# Side-chain changes in a minibinder against RNA polymerase sigma factor sigV

The target was RNA polymerase sigma factor sigV from an uncultured *Roseburia* species.

Target sequence: MDKITNDEFADYASAYQTGLYHLAYAILNNEADAQDAVSEALTKAFEHRNDLRDRTKFRPWIMKIVMSVAKTMLRKRKRSILTEDIDLLQSGSVTETKYSDLLDMVMTLEPKFRIVVILYYYESFSTVEISEIMKIPEGTVRSRLTRAREKLRHMIEL

Starting binder sequence: MKTKAEEIDEALQFLGRWLSRIAEEAAESERRGGSPETRRRYAAAFRLALRVGERLIRRILAQ

Here is the predicted structure of the unmutated complex.
Amino acid sequence: MDKITNDEFADYASAYQTGLYHLAYAILNNEADAQDAVSEALTKAFEHRNDLRDRTKFRPWIMKIVMSVAKTMLRKRKRSILTEDIDLLQSGSVTETKYSDLLDMVMTLEPKFRIVVILYYYESFSTVEISEIMKIPEGTVRSRLTRAREKLRHMIEL
Amino acid sequence: MKTKAEEIDEALQFLGRWLSRIAEEAAESERRGGSPETRRRYAAAFRLALRVGERLIRRILAQ
Repeated sequence: MDKITNDEFADYASAYQTGLYHLAYAILNNEADAQDAVSEALTKAFEHRNDLRDRTKFRPWIMKIVMSVAKTMLRKRKRSILTEDIDLLQSGSVTETKYSDLLDMVMTLEPKFRIVVILYYYESFSTVEISEIMKIPEGTVRSRLTRAREKLRHMIEL
Repeated sequence: MKTKAEEIDEALQFLGRWLSRIAEEAAESERRGGSPETRRRYAAAFRLALRVGERLIRRILAQ
């Protein structure tokens, strides 16, 4: 049977919340906004749970919702930044901390690279699935992964 | 057609099962020795579940 039960939804929410947070954070680069995006995404997902016809597709389905919520929040934040303070954008791309774990290293990458890294390595999506989630050509997904791997390798070797 | 009361009941049942799952995982973690890191992780999981429940109830009541 292909409909998700409320018990299954609760188990998935518990199991996947960290991955949802990491994706939202990769887009928003702000802890409070990422938490809010995950909360909103899970709320929307529960409300629309009967739209999911194949429960084995839960993970890509919820990731699309997180992407949509986070991108909407990012667009609203970018409009506000254009009228307020450009320094926040520059601060978001520069860190002084040494890399304490792999995720910290990933977050120093440009958004387009860290999003594909999160989806591919942390959430184990195929390049085709990432292409659909991000709405970019699969070739672009593959090239971004290649470039991200080189950037990460350079960071580790130094 | 579902009433608001029925929708609230479904939301509360979902929240209750989610919190129970988190509690079971937290108890298992403590049996394995627990750490401040894992305790913070489960506290965050509880807060997320409660916030989602709050959002669901608010939306149902606003309909």

All structures and binding outcomes described here were computed, and none was measured.

## Step 1: p.Phe14His/p.Leu48Pro

In the binder's first helix, Phe14 lay against target Phe9, Ala10 and Phe46; in its second, Leu48 touched target Gln17, Val38, Ser39 and Leu42. Replacing both was predicted to weaken binding greatly, and no reliable complex emerged. Histidine is more polar than phenylalanine and proline disrupts helices, so either could have been responsible.

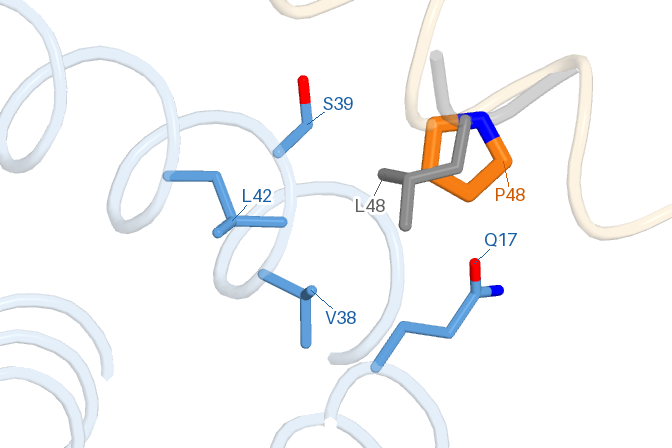
Binder p.Leu48Pro, laid onto the earlier pose beside target Gln17, Val38, Ser39 and Leu42, with the old side chain gray, the new one orange and target residues blue. Here and below, any dashes link polar atoms that lie close in one sampled model; the text goes by what most predictions agree on, which may be fewer bonds.

## Step 2: p.Ile22Leu/p.Arg51Ser

Binder Ile22 grazed target Ser14, while Arg51 formed a salt bridge with target Asp36 and leaned on Ser39. Predicted binding improved, and the variant became the running best. Leu22 brushed target Ser14 and Gln17, and Ser51 hydrogen-bonded to target Ser39. A short hydroxyl side chain may have suited this spot better than an exposed ion pair, although the two changes were not separated.

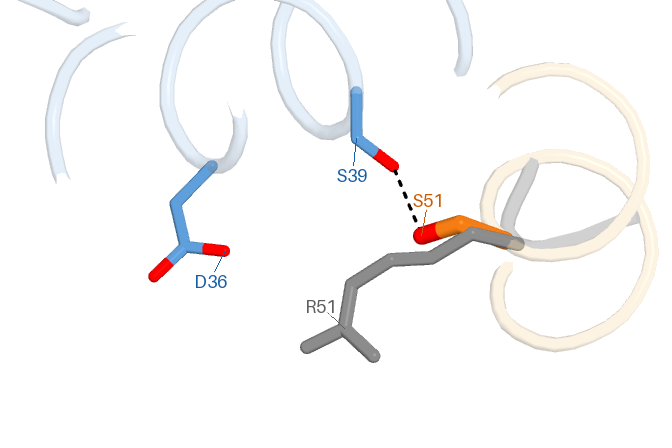
Binder p.Arg51Ser with target Asp36 and Ser39.

## Step 3: p.Glu37Gln/p.Arg59Val

Binder Glu37 only skimmed target Glu96, whereas Arg59 bridged target Glu40 and Glu47 and rested on Thr43. The calculation disfavored this pair of changes. Gln37 made no lasting contact, Val59 scarcely reached target Glu47, and binder Arg55 lost its salt bridge to target Glu40. Removing positive charge from this acidic patch was the likely cost.

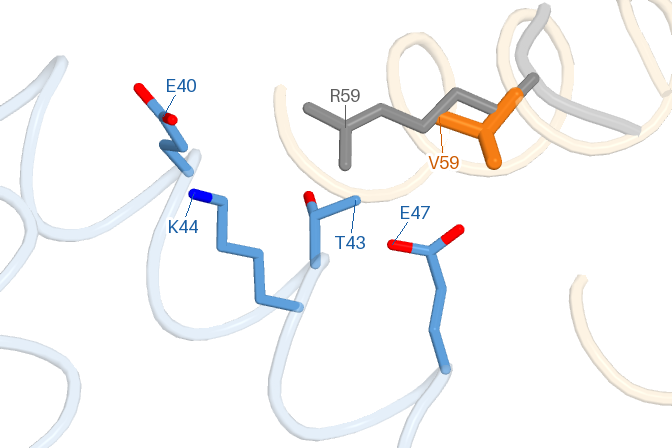
Binder p.Arg59Val with target Glu40, Thr43, Lys44 and Glu47.

## Step 4: p.Arg21Lys/p.Leu56Asp

Binder Arg21 paired with target Asp11 and touched Ser14; Leu56 sat against target Thr43, Phe46 and Glu47. Predicted binding was sharply reduced, with no dependable placement of the binder. Lysine preserved the charge at position 21, so suspicion fell on aspartate, which would bring a negative charge beside an aromatic ring and a glutamate.

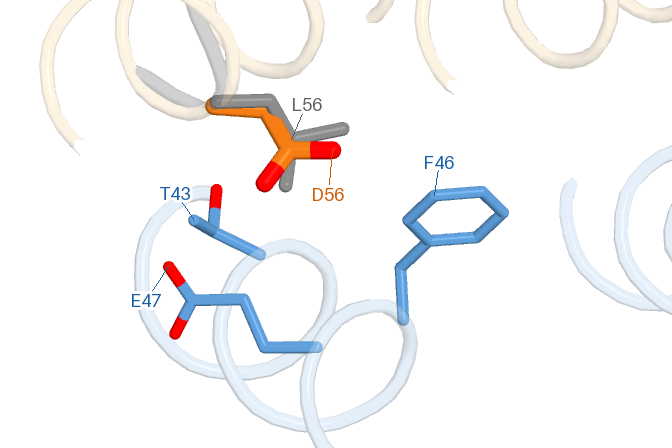
Binder p.Leu56Asp, laid onto the earlier pose beside target Thr43, Phe46 and Glu47.

## Step 5: p.Glu10Gln/p.Val52Gln

Binder Glu10 made a salt bridge with target Arg49, and Val52 nestled against target Ser39 and Leu42. Together, the glutamines were predicted to diminish binding severely, leaving the binder's position uncertain. One removed a charge pair and the other put a longer, polar group at a nonpolar contact; either might have mattered.

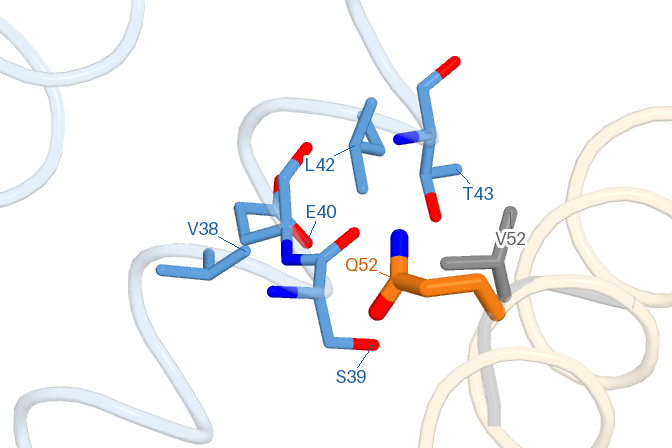
Binder p.Val52Gln, laid onto the earlier pose near target Ser39, Leu42 and Thr43.

## Step 6: p.Glu25Ser/p.Arg55Lys

Binder Glu25 hydrogen-bonded to target Ser14. Arg55 lay across target Ser39, Glu40 and Thr43, hydrogen-bonding to the first and forming a salt bridge with the second. The changes were predicted to strengthen binding and were carried into the running best.

Lys55 kept both polar interactions and the Thr43 contact, while Ser25 had no stable partner. Binder Trp18 now reached target Gln17, and Leu22 settled onto target Ser14. Closer seating of the first helix may explain the gain, which could not be assigned to either change alone.

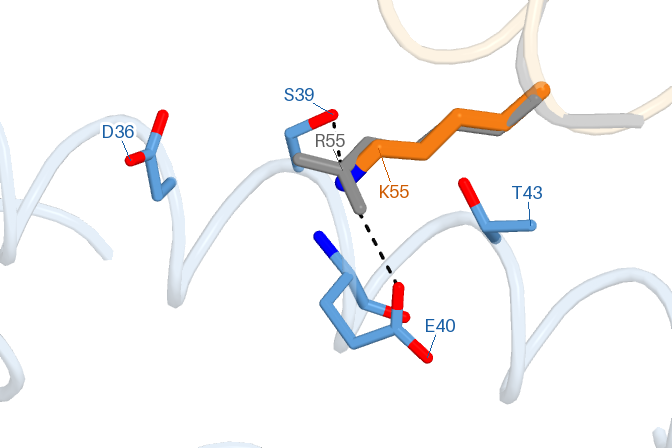
Binder p.Arg55Lys with target Asp36, Ser39, Glu40 and Thr43.

## Step 7: p.Glu10Gln/p.Arg59Tyr

These changes replaced binder Glu10, the partner of target Arg49, and Arg59, the partner of target Glu40 and Glu47. The calculation strongly disfavored them and gave no trustworthy complex. Neither replacement could form a salt bridge, so electrostatic support was probably lost on both helices.

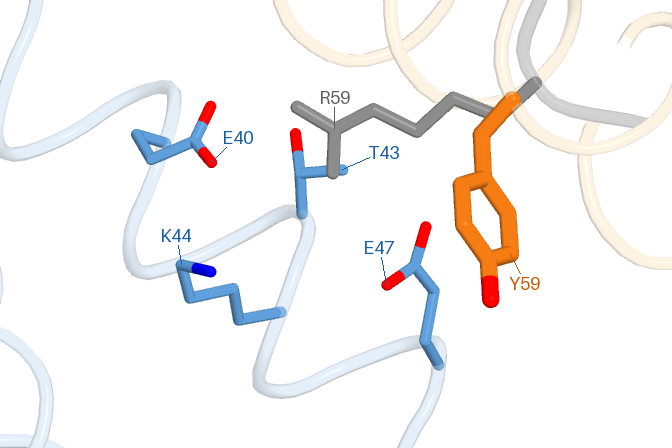
Binder p.Arg59Tyr with target Glu40, Thr43, Lys44 and Glu47.

## Step 8: p.Lys55Ile/p.Leu56Lys

Binder Lys55 engaged target Ser39, Glu40 and Thr43, while its neighbor Leu56 covered target Thr43, Phe46 and Glu47. Predicted binding was greatly reduced, and the binder could not be placed with confidence. Reversing the charged and hydrophobic positions presumably mismatched both, offering isoleucine to an acid and lysine to an aromatic ring.

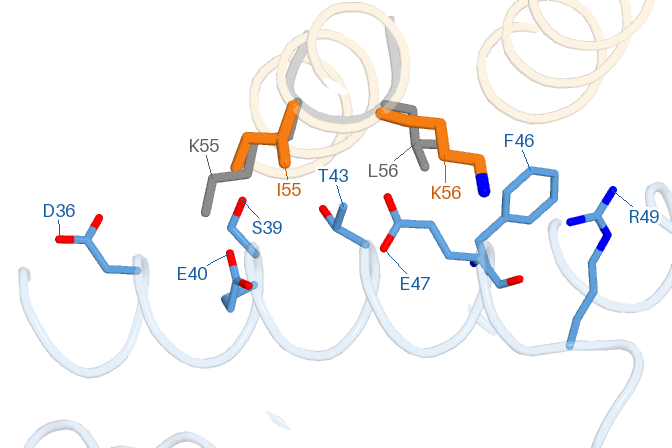
Binder p.Lys55Ile/p.Leu56Lys, laid onto the earlier pose beside target Ser39, Glu40, Thr43, Phe46 and Glu47.

## Step 9: p.Phe14Asn/p.Glu37Ser

Binder Phe14 contacted target Phe9, Ala10 and Phe46, whereas Glu37 had no persistent partner. This variant was predicted to weaken binding drastically and yielded no reliable arrangement. Since position 37 lay away from the main contacts, the likelier cause was the small, polar asparagine, a poor substitute for a ring in a hydrophobic patch.

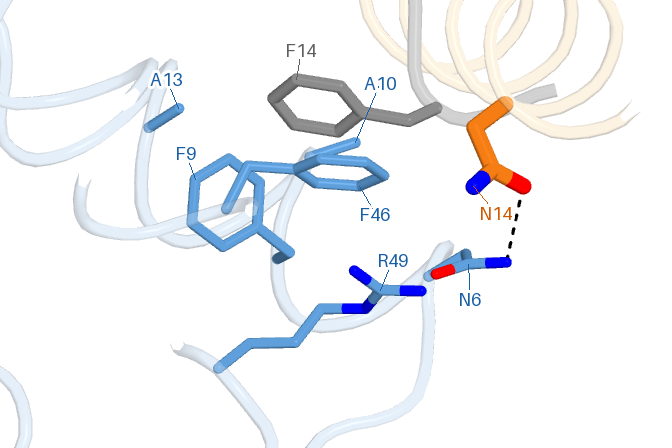
Binder p.Phe14Asn near target Phe9, Ala10 and Phe46.

## Step 10: p.Arg17Lys/p.Lys55Leu

Binder Arg17 lay along target Asp7 and Ala10 and paired with Asp11; Lys55 held target Ser39, Glu40 and Thr43. A large reduction in binding was predicted. Lys17 shifted its salt bridge to target Asp7, and binder Leu22 slipped off target Ser14. Leu55 still touched target Ser39 and Thr43 but offered neither a hydrogen bond nor a salt bridge, plausibly the greater loss.

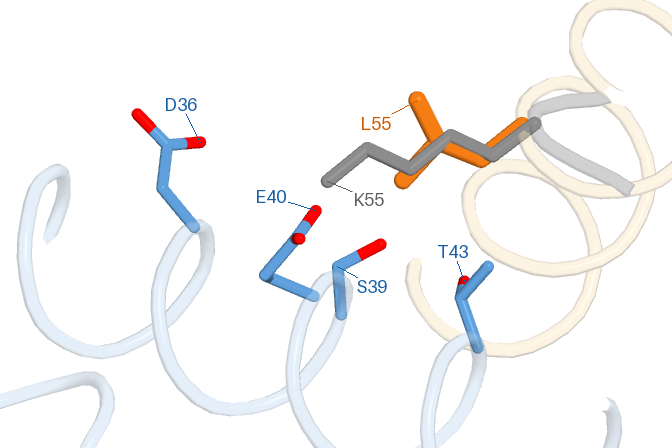
Binder p.Lys55Leu with target Asp36, Ser39, Glu40 and Thr43.

## Step 11: p.Trp18Phe/p.Leu22Ile

Binder Trp18 spanned target Ala13, Ser14, Gln17 and Leu42 and hydrogen-bonded to Gln17, while Leu22 rested on target Ser14. Predicted binding was essentially unchanged, and the running best was retained. Phe18 kept all but the Gln17 contacts, and Ile22 only brushed target Ser14. Aromatic coverage apparently mattered more than the tryptophan's hydrogen bond.

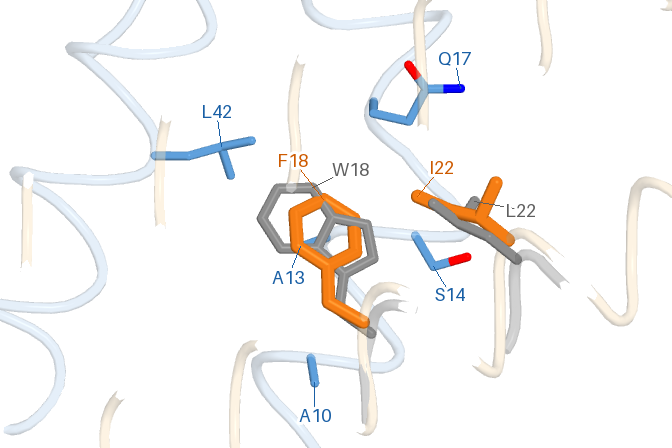
Binder p.Trp18Phe/p.Leu22Ile with target Ala13, Ser14, Gln17 and Leu42.

## Step 12: p.Gln13Pro/p.Leu56Ile

Binder Gln13 made no consistent contact, while Leu56 met target Thr43, Phe46 and Glu47. The pair was heavily disfavored by the calculation. Pro13 likewise had no partner, and Ile56 retained only target Phe46, which binder Ala11 now also touched. Proline may have distorted the first helix, and isoleucine's branching near the backbone may have spoiled the fit of the second.

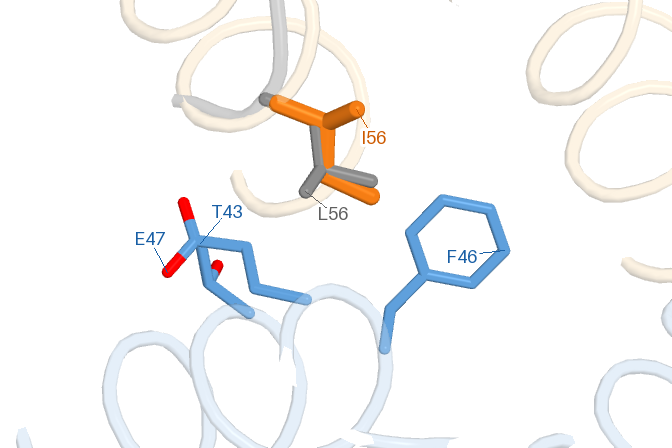
Binder p.Leu56Ile with target Thr43, Phe46 and Glu47.

## Step 13: p.Glu10Asn/p.Arg17Lys

Binder Glu10 and Arg17 formed salt bridges with target Arg49 and Asp11, respectively. Replacing them left predicted binding about the same, and neither change was kept. Asn10 and binder Gln13 hydrogen-bonded to target Asn6, and Lys17 paired with target Asp7, although binder Trp18 and Leu22 each lost a packing contact.

The Arg49 bridge thus seemed dispensable here, shifting suspicion in steps 5 and 7 toward positions 52 and 59 without clearing Gln10. Tolerance of Lys17 similarly implicated Leu55 in step 10.

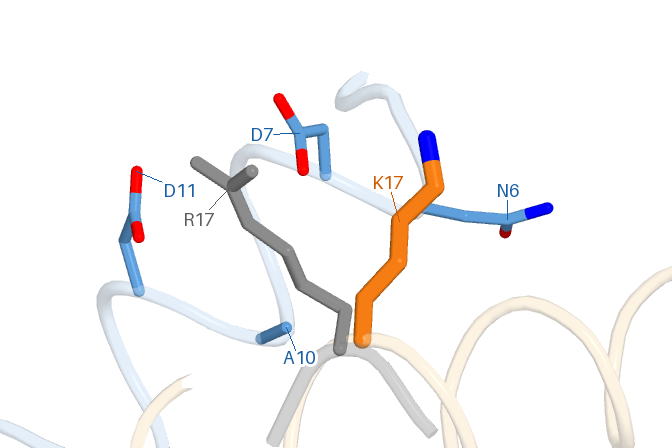
Binder p.Arg17Lys with target Asn6, Asp7, Ala10 and Asp11.

## Step 14: p.Phe14Ser/p.Leu48Pro

Binder Phe14 faced target Phe9, Ala10 and Phe46, and Leu48 faced target Gln17, Val38, Ser39 and Leu42. The changes were predicted to diminish binding profoundly, and no credible complex formed. As in step 1, a stripped hydrophobic contact could not be distinguished from a proline-damaged helix.

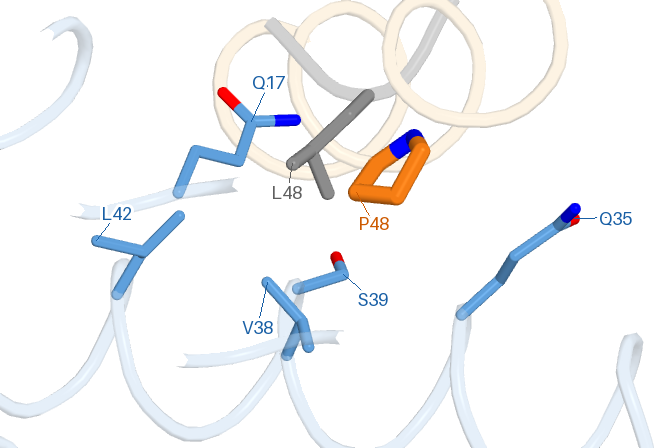
Binder p.Leu48Pro near target Gln17, Val38, Ser39 and Leu42.

## Step 15: p.Arg17Asn/p.Leu56Val

Binder Arg17 touched target Asp7 and Ala10 and bridged to Asp11, while Leu56 reached target Thr43, Phe46 and Glu47. Predicted binding was much reduced. Asn17 hydrogen-bonded to target Asp7 and kept Ala10 but formed no salt bridge. Val56 fell short of target Glu47, and binder Leu22 left target Ser14. Lost charge and shorter reach could both have contributed.

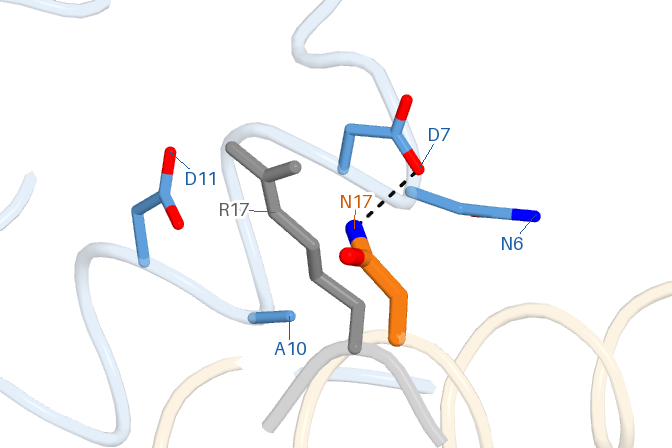
Binder p.Arg17Asn with target Asn6, Asp7, Ala10 and Asp11.

## Step 16: p.Glu37Gln/p.Leu48Ile

Binder Glu37 lacked a regular partner, and Leu48 touched target Gln17, Val38, Ser39 and Leu42. The calculation showed no clear preference, so the running best stood. Gln37 hydrogen-bonded to target Asp101, while Ile48 exchanged target Gln17 and Leu42 for Gln35. Position 48 seemed to accept another aliphatic shape, and tolerance of Gln37 pointed to Val59 as the problem in step 3.

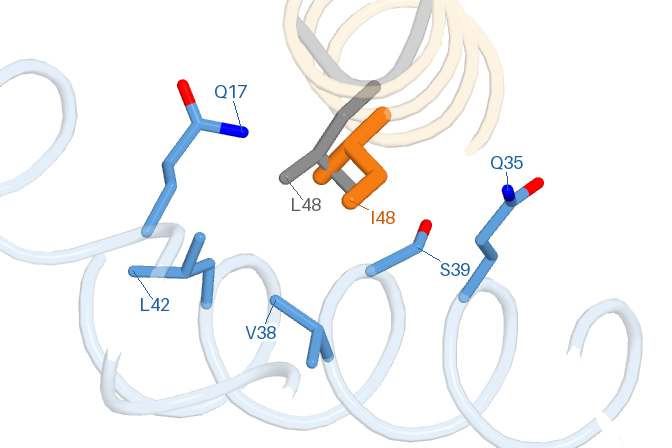
Binder p.Leu48Ile with target Gln17, Gln35, Val38, Ser39 and Leu42.

## Step 17: p.Phe14Leu/p.Lys55Val

Binder Phe14 sat among target Phe9, Ala10 and Phe46; Lys55 bonded to target Ser39 and Glu40. Substituting both was predicted to weaken binding markedly, with no well-defined complex. Leucine might not have replaced the flat ring adequately, but valine also removed the polar interactions at position 55, leaving the cause unresolved.

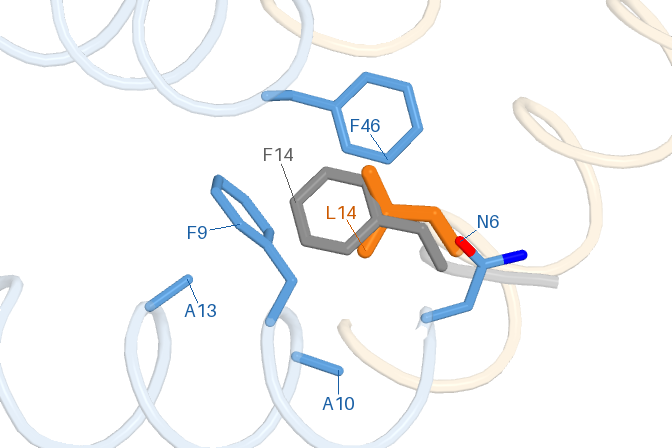
Binder p.Phe14Leu near target Phe9, Ala10 and Phe46.

## Step 18: p.Arg41Glu/p.Ala45Lys

Binder Arg41 had no sustained target contact, and Ala45 just grazed target Gln17. These changes were predicted to boost binding and joined the running best. Lys45 lay against target Gln17 and hydrogen-bonded to it through the backbone. Binder Arg17 gained a hydrogen bond to the backbone of target Asp7, while Leu48 lost target Leu42.

Lysine's long chain may have supplied useful packing. Glu41 made no lasting target contact but, one turn away, could have stabilized the helix by pairing with Lys45.

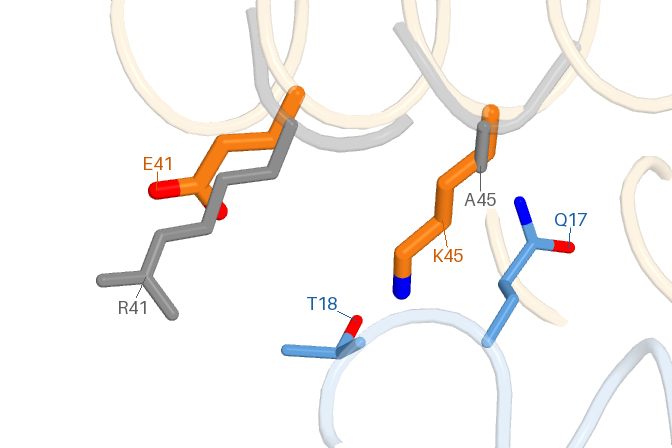
Binder p.Arg41Glu/p.Ala45Lys with target Gln17 and Thr18.

## Step 19: p.Trp18Phe/p.Ala44Ser

Binder Trp18 covered target Ala13, Ser14, Gln17 and Leu42, and Ala44 lightly touched target Gln35. Predicted binding was effectively unchanged, so the variant was not adopted. Phe18 again gave up target Gln17, while Ser44 hydrogen-bonded to target Gln35. As in step 11, the smaller ring appeared sufficient, and the added hydrogen bond brought no evident net gain.

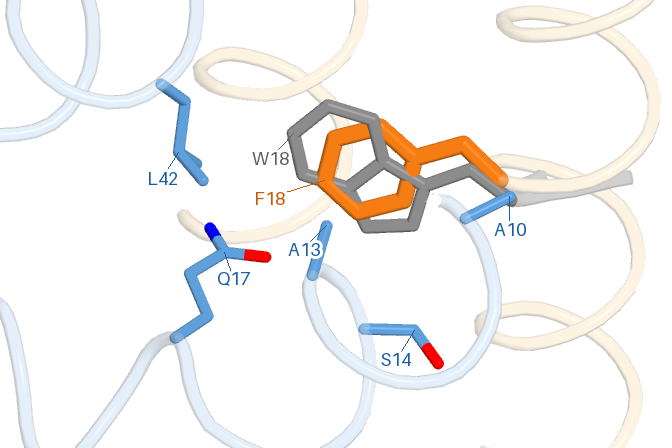
Binder p.Trp18Phe with target Ala13, Ser14, Gln17 and Leu42.

## The resulting design

The best design overall came from step 18 and carried p.Ile22Leu/p.Glu25Ser/p.Arg41Glu/p.Ala45Lys/p.Arg51Ser/p.Arg55Lys. Its interface was modelled with confidence, and its predicted binding was greatly improved over the start.

Final binder sequence: MKTKAEEIDEALQFLGRWLSRLAESAAESERRGGSPETRREYAAKFRLALSVGEKLIRRILAQ

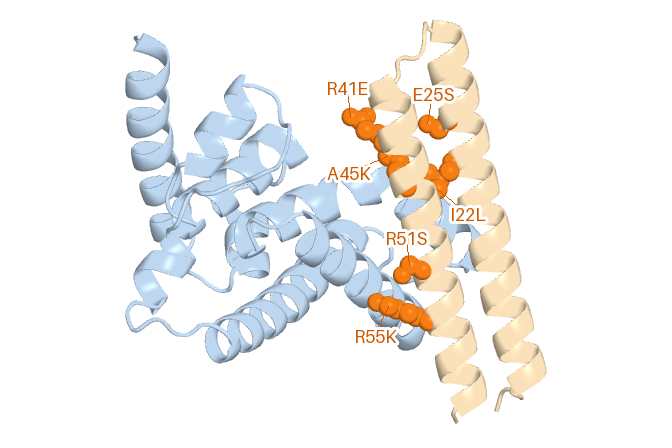
The whole final complex, with the target pale blue, the binder pale orange and side chains differing from the start as orange spheres.

## What the predictions favored against sigV

The predictions favored a hydrophobic center flanked by charged contacts, although paired changes made each positional preference an inference. Binder Phe14 and Leu56 covered target Phe46 and its neighbors, and every variant replacing either was strongly disfavored, even with similar side chains. Position 18 accepted tryptophan or phenylalanine against target Ala13, Ser14 and Leu42. Position 48 accepted leucine or isoleucine beside target Val38, and valine was retained at 52 against target Leu42.

Around this center, the calculation favored positive side chains facing the target's acids: lysine or arginine at binder 55 for Glu40, arginine at 59 for Glu40 and Glu47, and arginine or lysine at 17 for Asp7 or Asp11. The improved designs also placed binder Ser51 by target Ser39, Leu22 on target Ser14 and Lys45 along target Gln17. The salt bridges to target Asp36 and Arg49 appeared expendable.

The changes to avoid, on these predictions, were prolines within either helix, polar or charged residues at binder positions 14, 52 and 56, and uncharged replacements at 55 and 59.